Side-chain changes in a nanobody directed at Vps29

The target is vacuolar protein sorting-associated protein 29 (Vps29) from Euglenozoa, with the sequence: MVLVLVVGDLHVPQRAASIPKVFTQMFTPGRIQLVLITGNVGCREMYDYFRSIVPDVYCAKGEFDSCWWPNVNSKHASDTDKLLQDTHVINVESLRIGLIHGHQAIPCGDRDMLAMLQRKLDVDVLVSGATHNNKVFEFGGHLFVNPGSITGAFTTRRLDVVPTFVLLDIQDKKVTSFSYAYAPGEGVGGEDFKIKRKTWIKDEEEEGEETQKPPASAVPPPPPPE

The starting nanobody, numbered sequentially along its chain, is: EVQLVESGGGLVQPGGSLRLSCAASGFLSQSPAIIGWVRRAPGKGEELVARLLPYFGVTSYADSVKGRFTISADISKNTAYLQMNSLRVEDTAVYYCAKFALLELFWDLIIDYWGQGTLVTVSS

Backbone model:
């Protein structure tokens, strides 16, 4: 089992101040094995924050990262600087995972353009961003993961972006994705979040065997005795 | 099969403290396992009191109990706890341990399993 944190489109400080505290409370050392950053981080301090959580942090270059991006091709480049590339292909368990910012897909987020990038990188899972919209979907027998913006950074089209990220639980050929969305004032305690699950298996068999069942007519298990 | 067994309820005076326990079957080490406490006061519906993601140590509380109640877990003992301090008469309820479930493609949580409940009475 490998637990992978997937984040992107932070734009700190240019478009957002910080990551919601309820999210950073989850990111203590020893719980996450790998971090994938789709790019548009905004500053070195935010990259260094993720380096403090786990040593294995891969970061793709977004179109707004030039101001803090080191010279990764210098003969003096550190091993850490080599994890800062335009694209990455990473092997996790039995899976090849591609990491790219996604501004290269025009229009951004277009399914067919993302599928072309997936084929070019020859990966089972493509992790990309750029849209500031959390989306996990299956297409053509491959998984596509977009963490959205973990800071809720605005776009030219939208000011009300919800902070989101993705956790991937990878067990051999099975990926269970957990999308987290910041949802203050909903549920318990005022600072809260919502979670969405998506399960995918490379070379899949039909999913009926391990399914959780939705509540029949939104009816939960029998209520406790009074 | 999931089993949840609450204990630790009883009668306590206002301002007092009580600690509830929930013996859980061994799912607390899973990421993301989600366990919580729900209460039902006489003639009222269910209120989600507290929620915990034990693997990450992340908690959430109802506004009515924030600062007074603390949810925790000991994963090695498969046990969750609710420490209730500064108890008030309005905290009188049956308290249920609950396992939450994540449905495929739904953005919210549902309660998957309930315990039998433990009565907490706060009165002079």
């Amino acid at each position: 089992m490998v637990l992978v944190l997937v984040v992107g489109d932070l734009h700190v400080p240019q478009r957002a101040a910080s990551i919601p505290k309820v999210f950073t409370q989850m990111f203590t050392p020893g719980r996450i094995q790998l971090v994938l950053i789709t790019g548009n981080v905004g500053c070195r301090e935010m990259y260094d924050y993720f380096r403090s959580i786990v040593p294995d942090v891969y970061c793709a270059k977004g179109e707004f990262d030039s101001c803090w991006w080191p010279n990764v091709n210098s003969k003096h480049a550190s091993d850490t600087d080599k994890l800062l590339q335009d694209t990455h292909v990473i092997n996790v368990e039995s899976l090849r995972i591609g990491l790219i910012h996604g501004h290269q897909a025009i229009p951004c987020g277009d399914r067919d353009m993302l599928a072309m990038l997936q084929r070019k990188l020859d990966v089972d899972v493509l992790v990309s961003g750029a849209t500031h919209n959390n989306k996990v979907f299956e297409f053509g027998g491959h998984l596509f993961v977009n963490p959205g913006s973990i800071t809720g950074a605005f776009t030219t089209r939208r000011l009300d972006v919800v902070p989101t990220f993705v956790l991937l639980d990878i067990q051999d050929k099975k990926v269970t994705s957990f999308s987290y969305a910041y949802a203050p004032g909903e549920g318990v305690g005022g600072e809260d979040f919502k979670i969405k699950r998506k399960t995918w298996i490379k070379d899949e068999e039909e999913e009926g065997e391990e399914t959780q069942k939705p509540p029949a007519s939104a009816v939960p298990p029998p209520p406790p005795p009074e | 099969e999931v089993q949840l067994v609450e204990s630790g309820g009883g009668l306590v005076q206002p301002g007092g403290s009580l600690r509830l326990s929930c013996a859980a079957s061994g799912f607390l080490s899973q990421s993301p396992a989600i366990i919580g406490w729900v209460r039902r006061a006489p003639g009222k519906g269910e209120e989600l009191v507290a929620r915990l993601l034990p693997y990450f140590g992340v908690t959430s509380y109802a506004d009515s109990v924030k600062g007074r109640f603390t949810i925790s877990a000991d994963i090695s003992k498969n046990t969750a706890y609710l420490q209730m301090n500064s108890l008030r008469v309005e905290d009188t309820a049956v308290y249920y341990c609950a396992k939450f479930a994540l449905l495929e493609l739904f953005w919210d949580l549902i309660i998957d399993y309930w315990g039998q409940g433990t009565l907490v009475t706060v009165s002079s």

All structures and binding outcomes here are predictions, with no experimental measurements behind them.

The first step makes R51H in CDR2 of the starting nanobody, where the arginine forms a salt bridge with target D192. The interface after this change is plausibly far less stable, and the starting design remains the incumbent, the best variant so far. The histidine variant cannot be placed reliably on the target. Histidine is shorter and mostly uncharged, so it probably cannot sustain the ion pair.

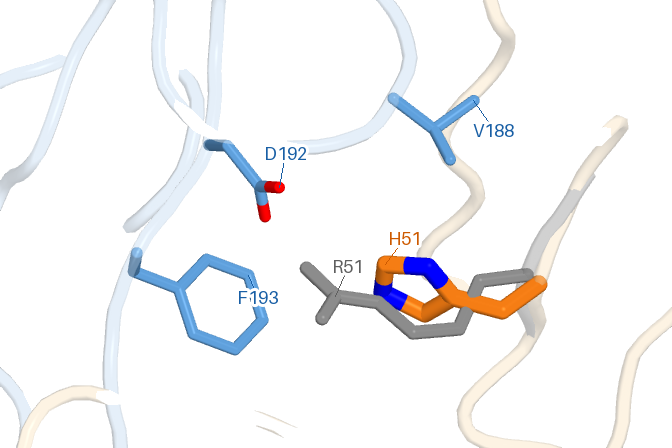
R51H is overlaid on the incumbent's pose near target V188, D192 and F193, with the old side chain gray, the new one orange and target residues blue. Only one of the repeated predictions is pictured each time, with dashes for its possible hydrogen bonds; only those that persist from model to model count as bonds in the text.

Y55D changes a CDR2 tyrosine that lies against target L3 and R31 and also hydrogen bonds with R31. The calculations indicate that it strongly disfavors complex formation, and it is dropped. No dependable binding geometry emerges. Aspartate might seem a natural partner for an arginine, but its charge apparently cannot replace the broad surface of the ring.

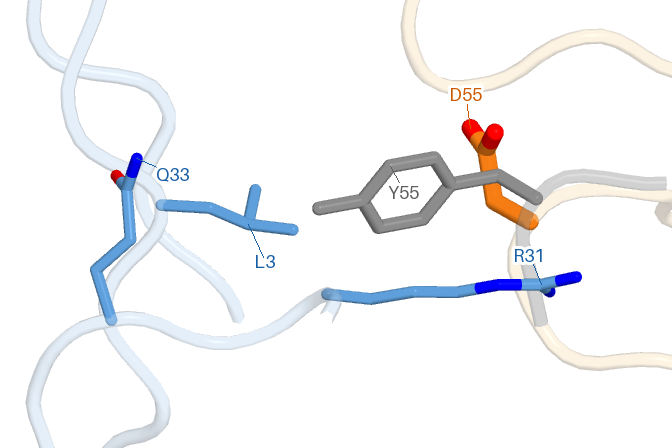
Y55D is shown with target L3, R31 and Q33.

A101V enlarges a CDR3 alanine that has no persistent contact with the target. Computed against the incumbent, the outcome is strongly negative for binding, so alanine stays. The arrangement of the complex becomes uncertain, which the contacts do not explain. One possibility is that the branched valine disturbs the conformation of CDR3.

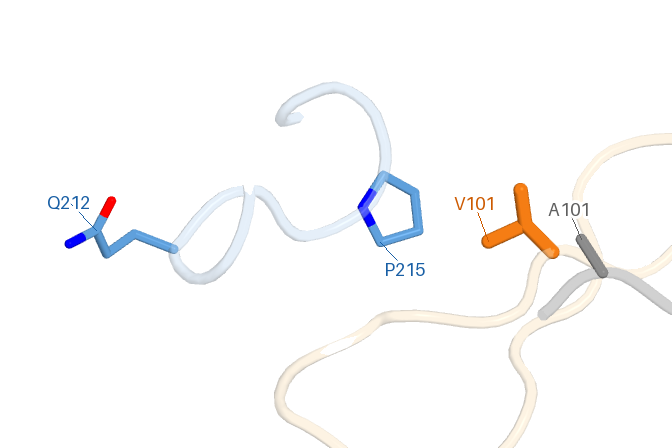
A101V is shown with target Q212 and P215.

F56Q replaces a CDR2 phenylalanine that sits among target L3, M26, R31 and L167, with its backbone hydrogen bonded to R31. Relative to the incumbent, the variant is predicted to bind far worse and is set aside. It finds no well-defined position on the target. This largely nonpolar patch probably offers a polar amide little in return for the water it must shed.

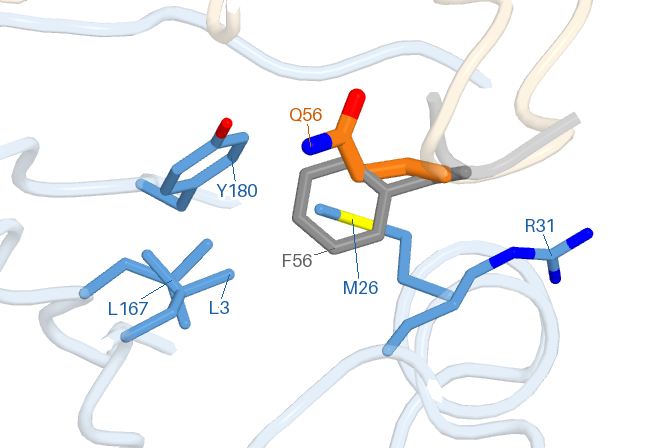
F56Q is overlaid on the incumbent's pose among target L3, M26, R31, L167 and Y180.

P32G removes a CDR1 proline that rests on target F178. When the change is modelled, the complex is stabilized, and this variant becomes the incumbent. Glycine only grazes F178, but binder S31 gains a hydrogen bond to target D169 and binder Y55 reaches target M1, while binder F56 loses its backbone hydrogen bond to target R31. Release from the proline ring may let the loop settle into a better overall fit.

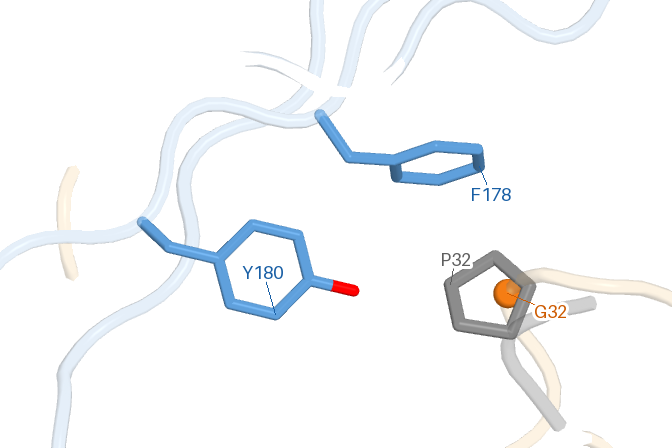
P32G is shown with target F178 and Y180.

With G32 in place, L53V shortens a CDR2 leucine that contacts target F193. If this change were made, binding would probably be severely compromised, and leucine is retained. The model gives no trustworthy placement for the variant. Valine is also nonpolar, so the likely difficulty lies in its shorter reach toward the aromatic ring or its branching close to the backbone.

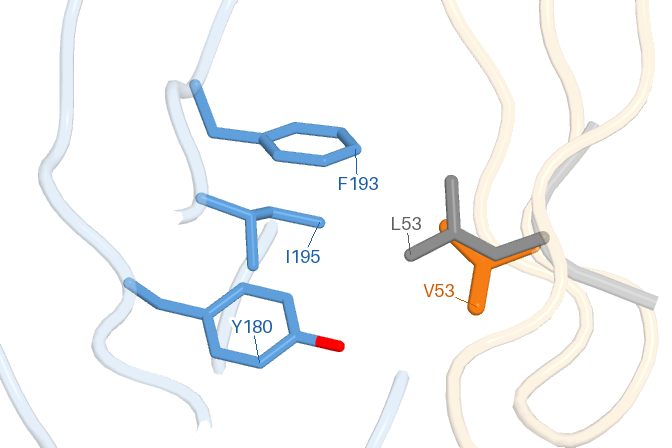
L53V is shown with target Y180, F193 and I195.

E104R reverses a charge in CDR3. In the incumbent, the glutamate forms a salt bridge with target R197, lies against K198, and makes hydrogen bonds to the backbone of T199 and, through its own backbone, to Q212. The resulting interface is plausibly much less stable, and the change is rejected. No settled complex is obtained. Arginine removes the ion pair and brings positive charge beside two basic target residues, where repulsion is likely.

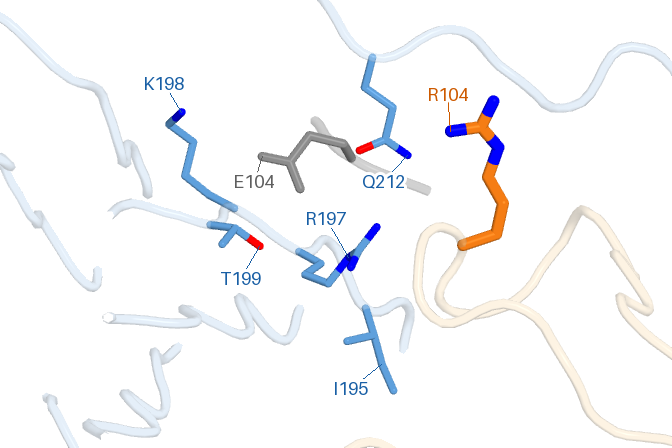
E104R is overlaid on the incumbent's pose beside target I195, R197, K198, T199 and Q212.

W107Y alters a CDR3 tryptophan that spans two target strands, touching S179, Y180 and A181 on one and K194, I195 and K196 on the other. Calculation suggests that the change heavily disfavors the complex, so the incumbent stands. The variant's binding mode is unresolved. Tyrosine is still aromatic, but its single ring probably cannot cover the surface that the indole does.

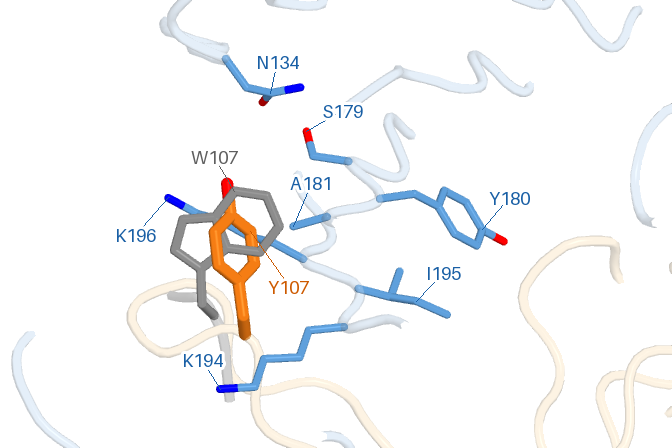
W107Y is shown with target N134, S179 to A181 and K194 to K196.

L105D changes a CDR3 leucine whose side chain leans on target K198 and whose backbone hydrogen bonds with that of target R197. The computed outcome is strongly positive for binding, and the new incumbent carries P32G+L105D. Aspartate preserves the backbone bond and forms a salt bridge with K198, while binder E104 gains contact with target T199. The benefit probably comes from pairing the lysine's charge, which leucine cannot do.

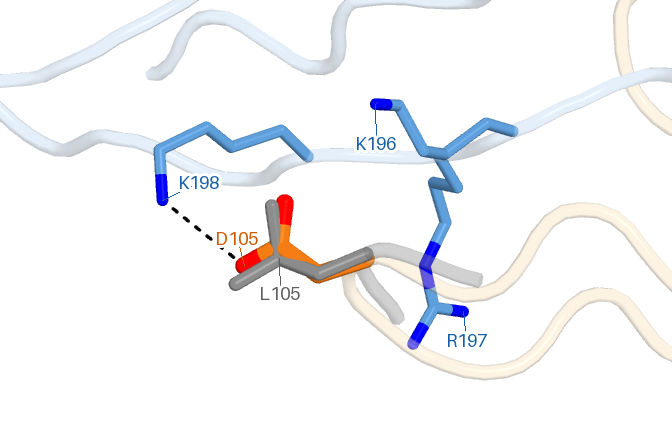
L105D is shown with target K196, R197 and K198.

The next step, D105I, replaces that aspartate, with its salt bridge to target K198 and backbone bond to R197. Against the incumbent, the variant is expected to bind far worse, and aspartate is kept. No credible docking arrangement is found. Loss of the ion pair is probably only part of the reason, since the earlier leucine allows a defined complex without it. Isoleucine's branching next to the backbone may also fit poorly here.

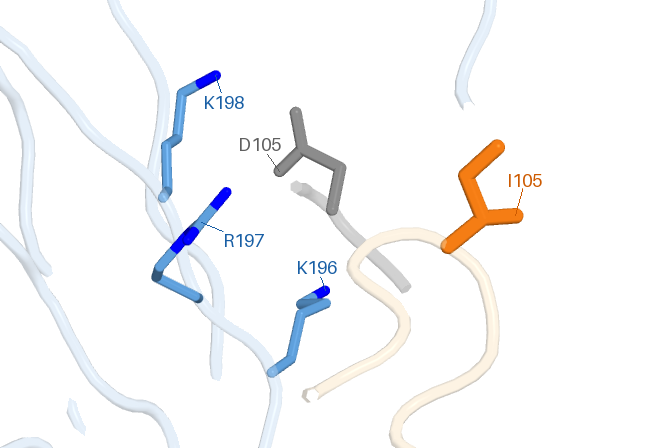
D105I is overlaid on the incumbent's pose beside target K196, R197 and K198.

Y113N exchanges a CDR3 tyrosine that touches target S217. In the model, the stability of the complex is essentially unaffected, and the incumbent is unchanged. Asparagine makes no lasting contact with the target. The tyrosine's contact with the target's proline-rich tail therefore seems to contribute little, perhaps because that segment is mobile.

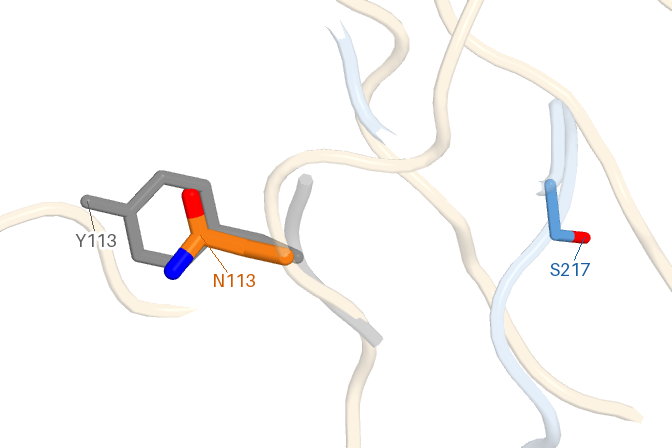
Y113N is shown with target S217.

E104L returns to the CDR3 glutamate, which now pairs with target R197, lies against K198 and T199, and hydrogen bonds to both the backbone and side chain of T199. Were this change made, binding would probably be compromised, and it is not carried forward. Leucine keeps only the contact with K198, and binder V58 loses its contact with target F193. A neutral side chain presumably avoids the repulsion that arginine meets here, but it cannot supply glutamate's polar interactions.

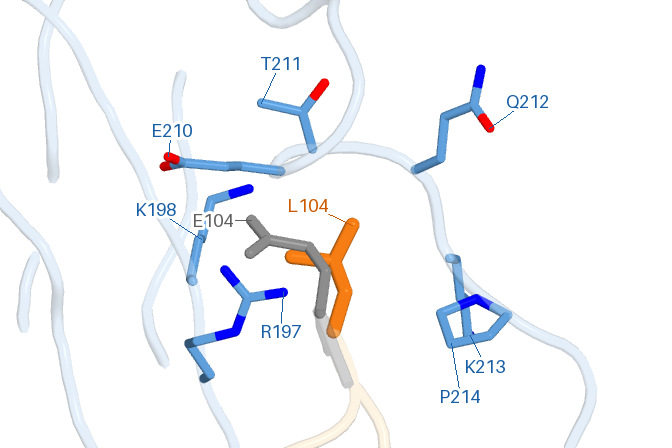
E104L is shown with target R197, K198 and E210 to P214.

I110L swaps a CDR3 isoleucine that only brushes target P214 for its isomer. The interface is plausibly about as stable as before, so isoleucine stays. Leucine makes the same marginal contact, while binder S60 gains a contact with target V188 and binder W114 loses one with target P221. With so little of this side chain engaged, its exact shape probably matters little.

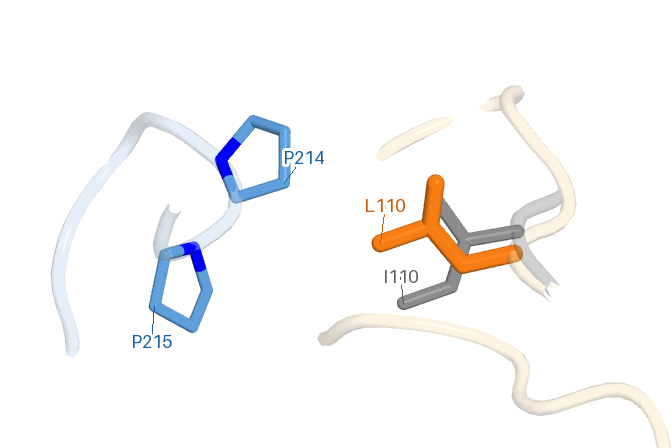
I110L is shown with target P214 and P215.

E104D shortens by one methylene the glutamate that engages target R197, K198 and T199. The calculations indicate that this disfavors complex formation, and glutamate is retained. Aspartate keeps the salt bridge to R197, the contact with K198 and the bond to the T199 backbone, and binder I110 gains contact with target P215. However, the packing against T199 and the hydrogen bond to its side chain are lost, which suggests that the position needs length as well as negative charge.

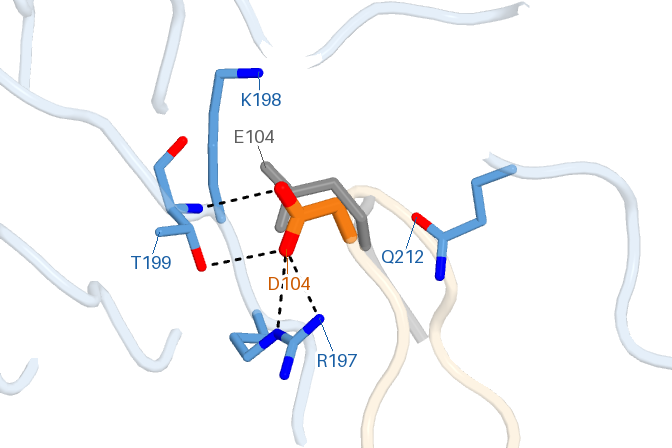
E104D is shown with target R197, K198, T199 and Q212.

L109E places an acid at a CDR3 position where leucine has no consistent target contact. Computed against the incumbent, the result is positive for binding, and the change is adopted. Glutamate lies against target V188 but forms no salt bridge with the target, so the contacts explain the gain only in part. A polar residue may also suit a partly exposed site better than leucine does.

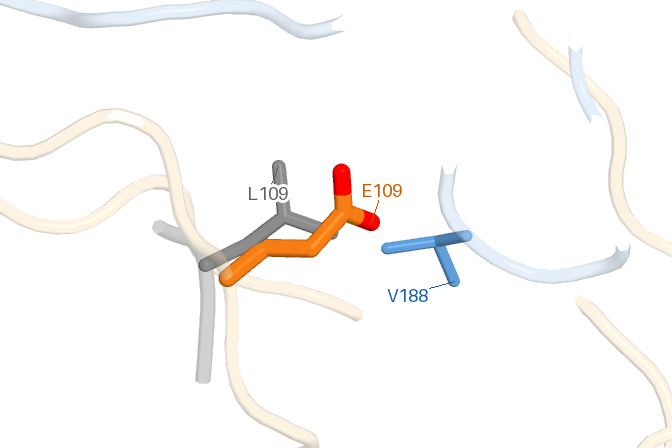
L109E is shown with target V188.

The best design of the series is P32G+L105D+L109E, which has a confidently modelled interface and is predicted to bind far better than the start. Its sequence is: EVQLVESGGGLVQPGGSLRLSCAASGFLSQSGAIIGWVRRAPGKGEELVARLLPYFGVTSYADSVKGRFTISADISKNTAYLQMNSLRVEDTAVYYCAKFALLEDFWDEIIDYWGQGTLVTVSS

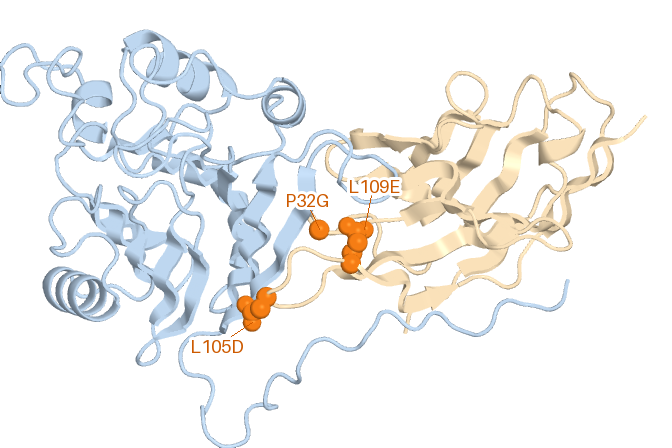
The whole final complex is shown with the target pale blue, the binder pale orange and the side chains that differ from the start as orange spheres.

The predictions favor a binder that holds this target mainly through CDR2 and CDR3. In CDR2, they favor aromatic rings at 55 and 56 against the patch formed by target L3, M26, R31 and L167, and leucine at 53 against target F193. Position 51 prefers arginine, whose acidic partner on the target is D192 in the starting model and E191 in the final one. In CDR3, they favor tryptophan at 107 across the two target strands, together with acids facing the target's basic stretch: glutamate at 104, long enough to engage both R197 and T199, and aspartate at 105 for K198. Glycine at binder position 32 and glutamate at 109 each add to predicted binding, whereas the changes tried at 110 and 113 make little difference.

On the same computed evidence, a binder should avoid polar replacements for the CDR2 rings, positive or nonpolar side chains at 104, nonpolar ones at 105, and valine in place of the small alanine at 101. Substitutions that look conservative also call for caution, since R51H, L53V, W107Y and E104D each reduce the reach or size of an engaged side chain, and each is predicted to weaken binding.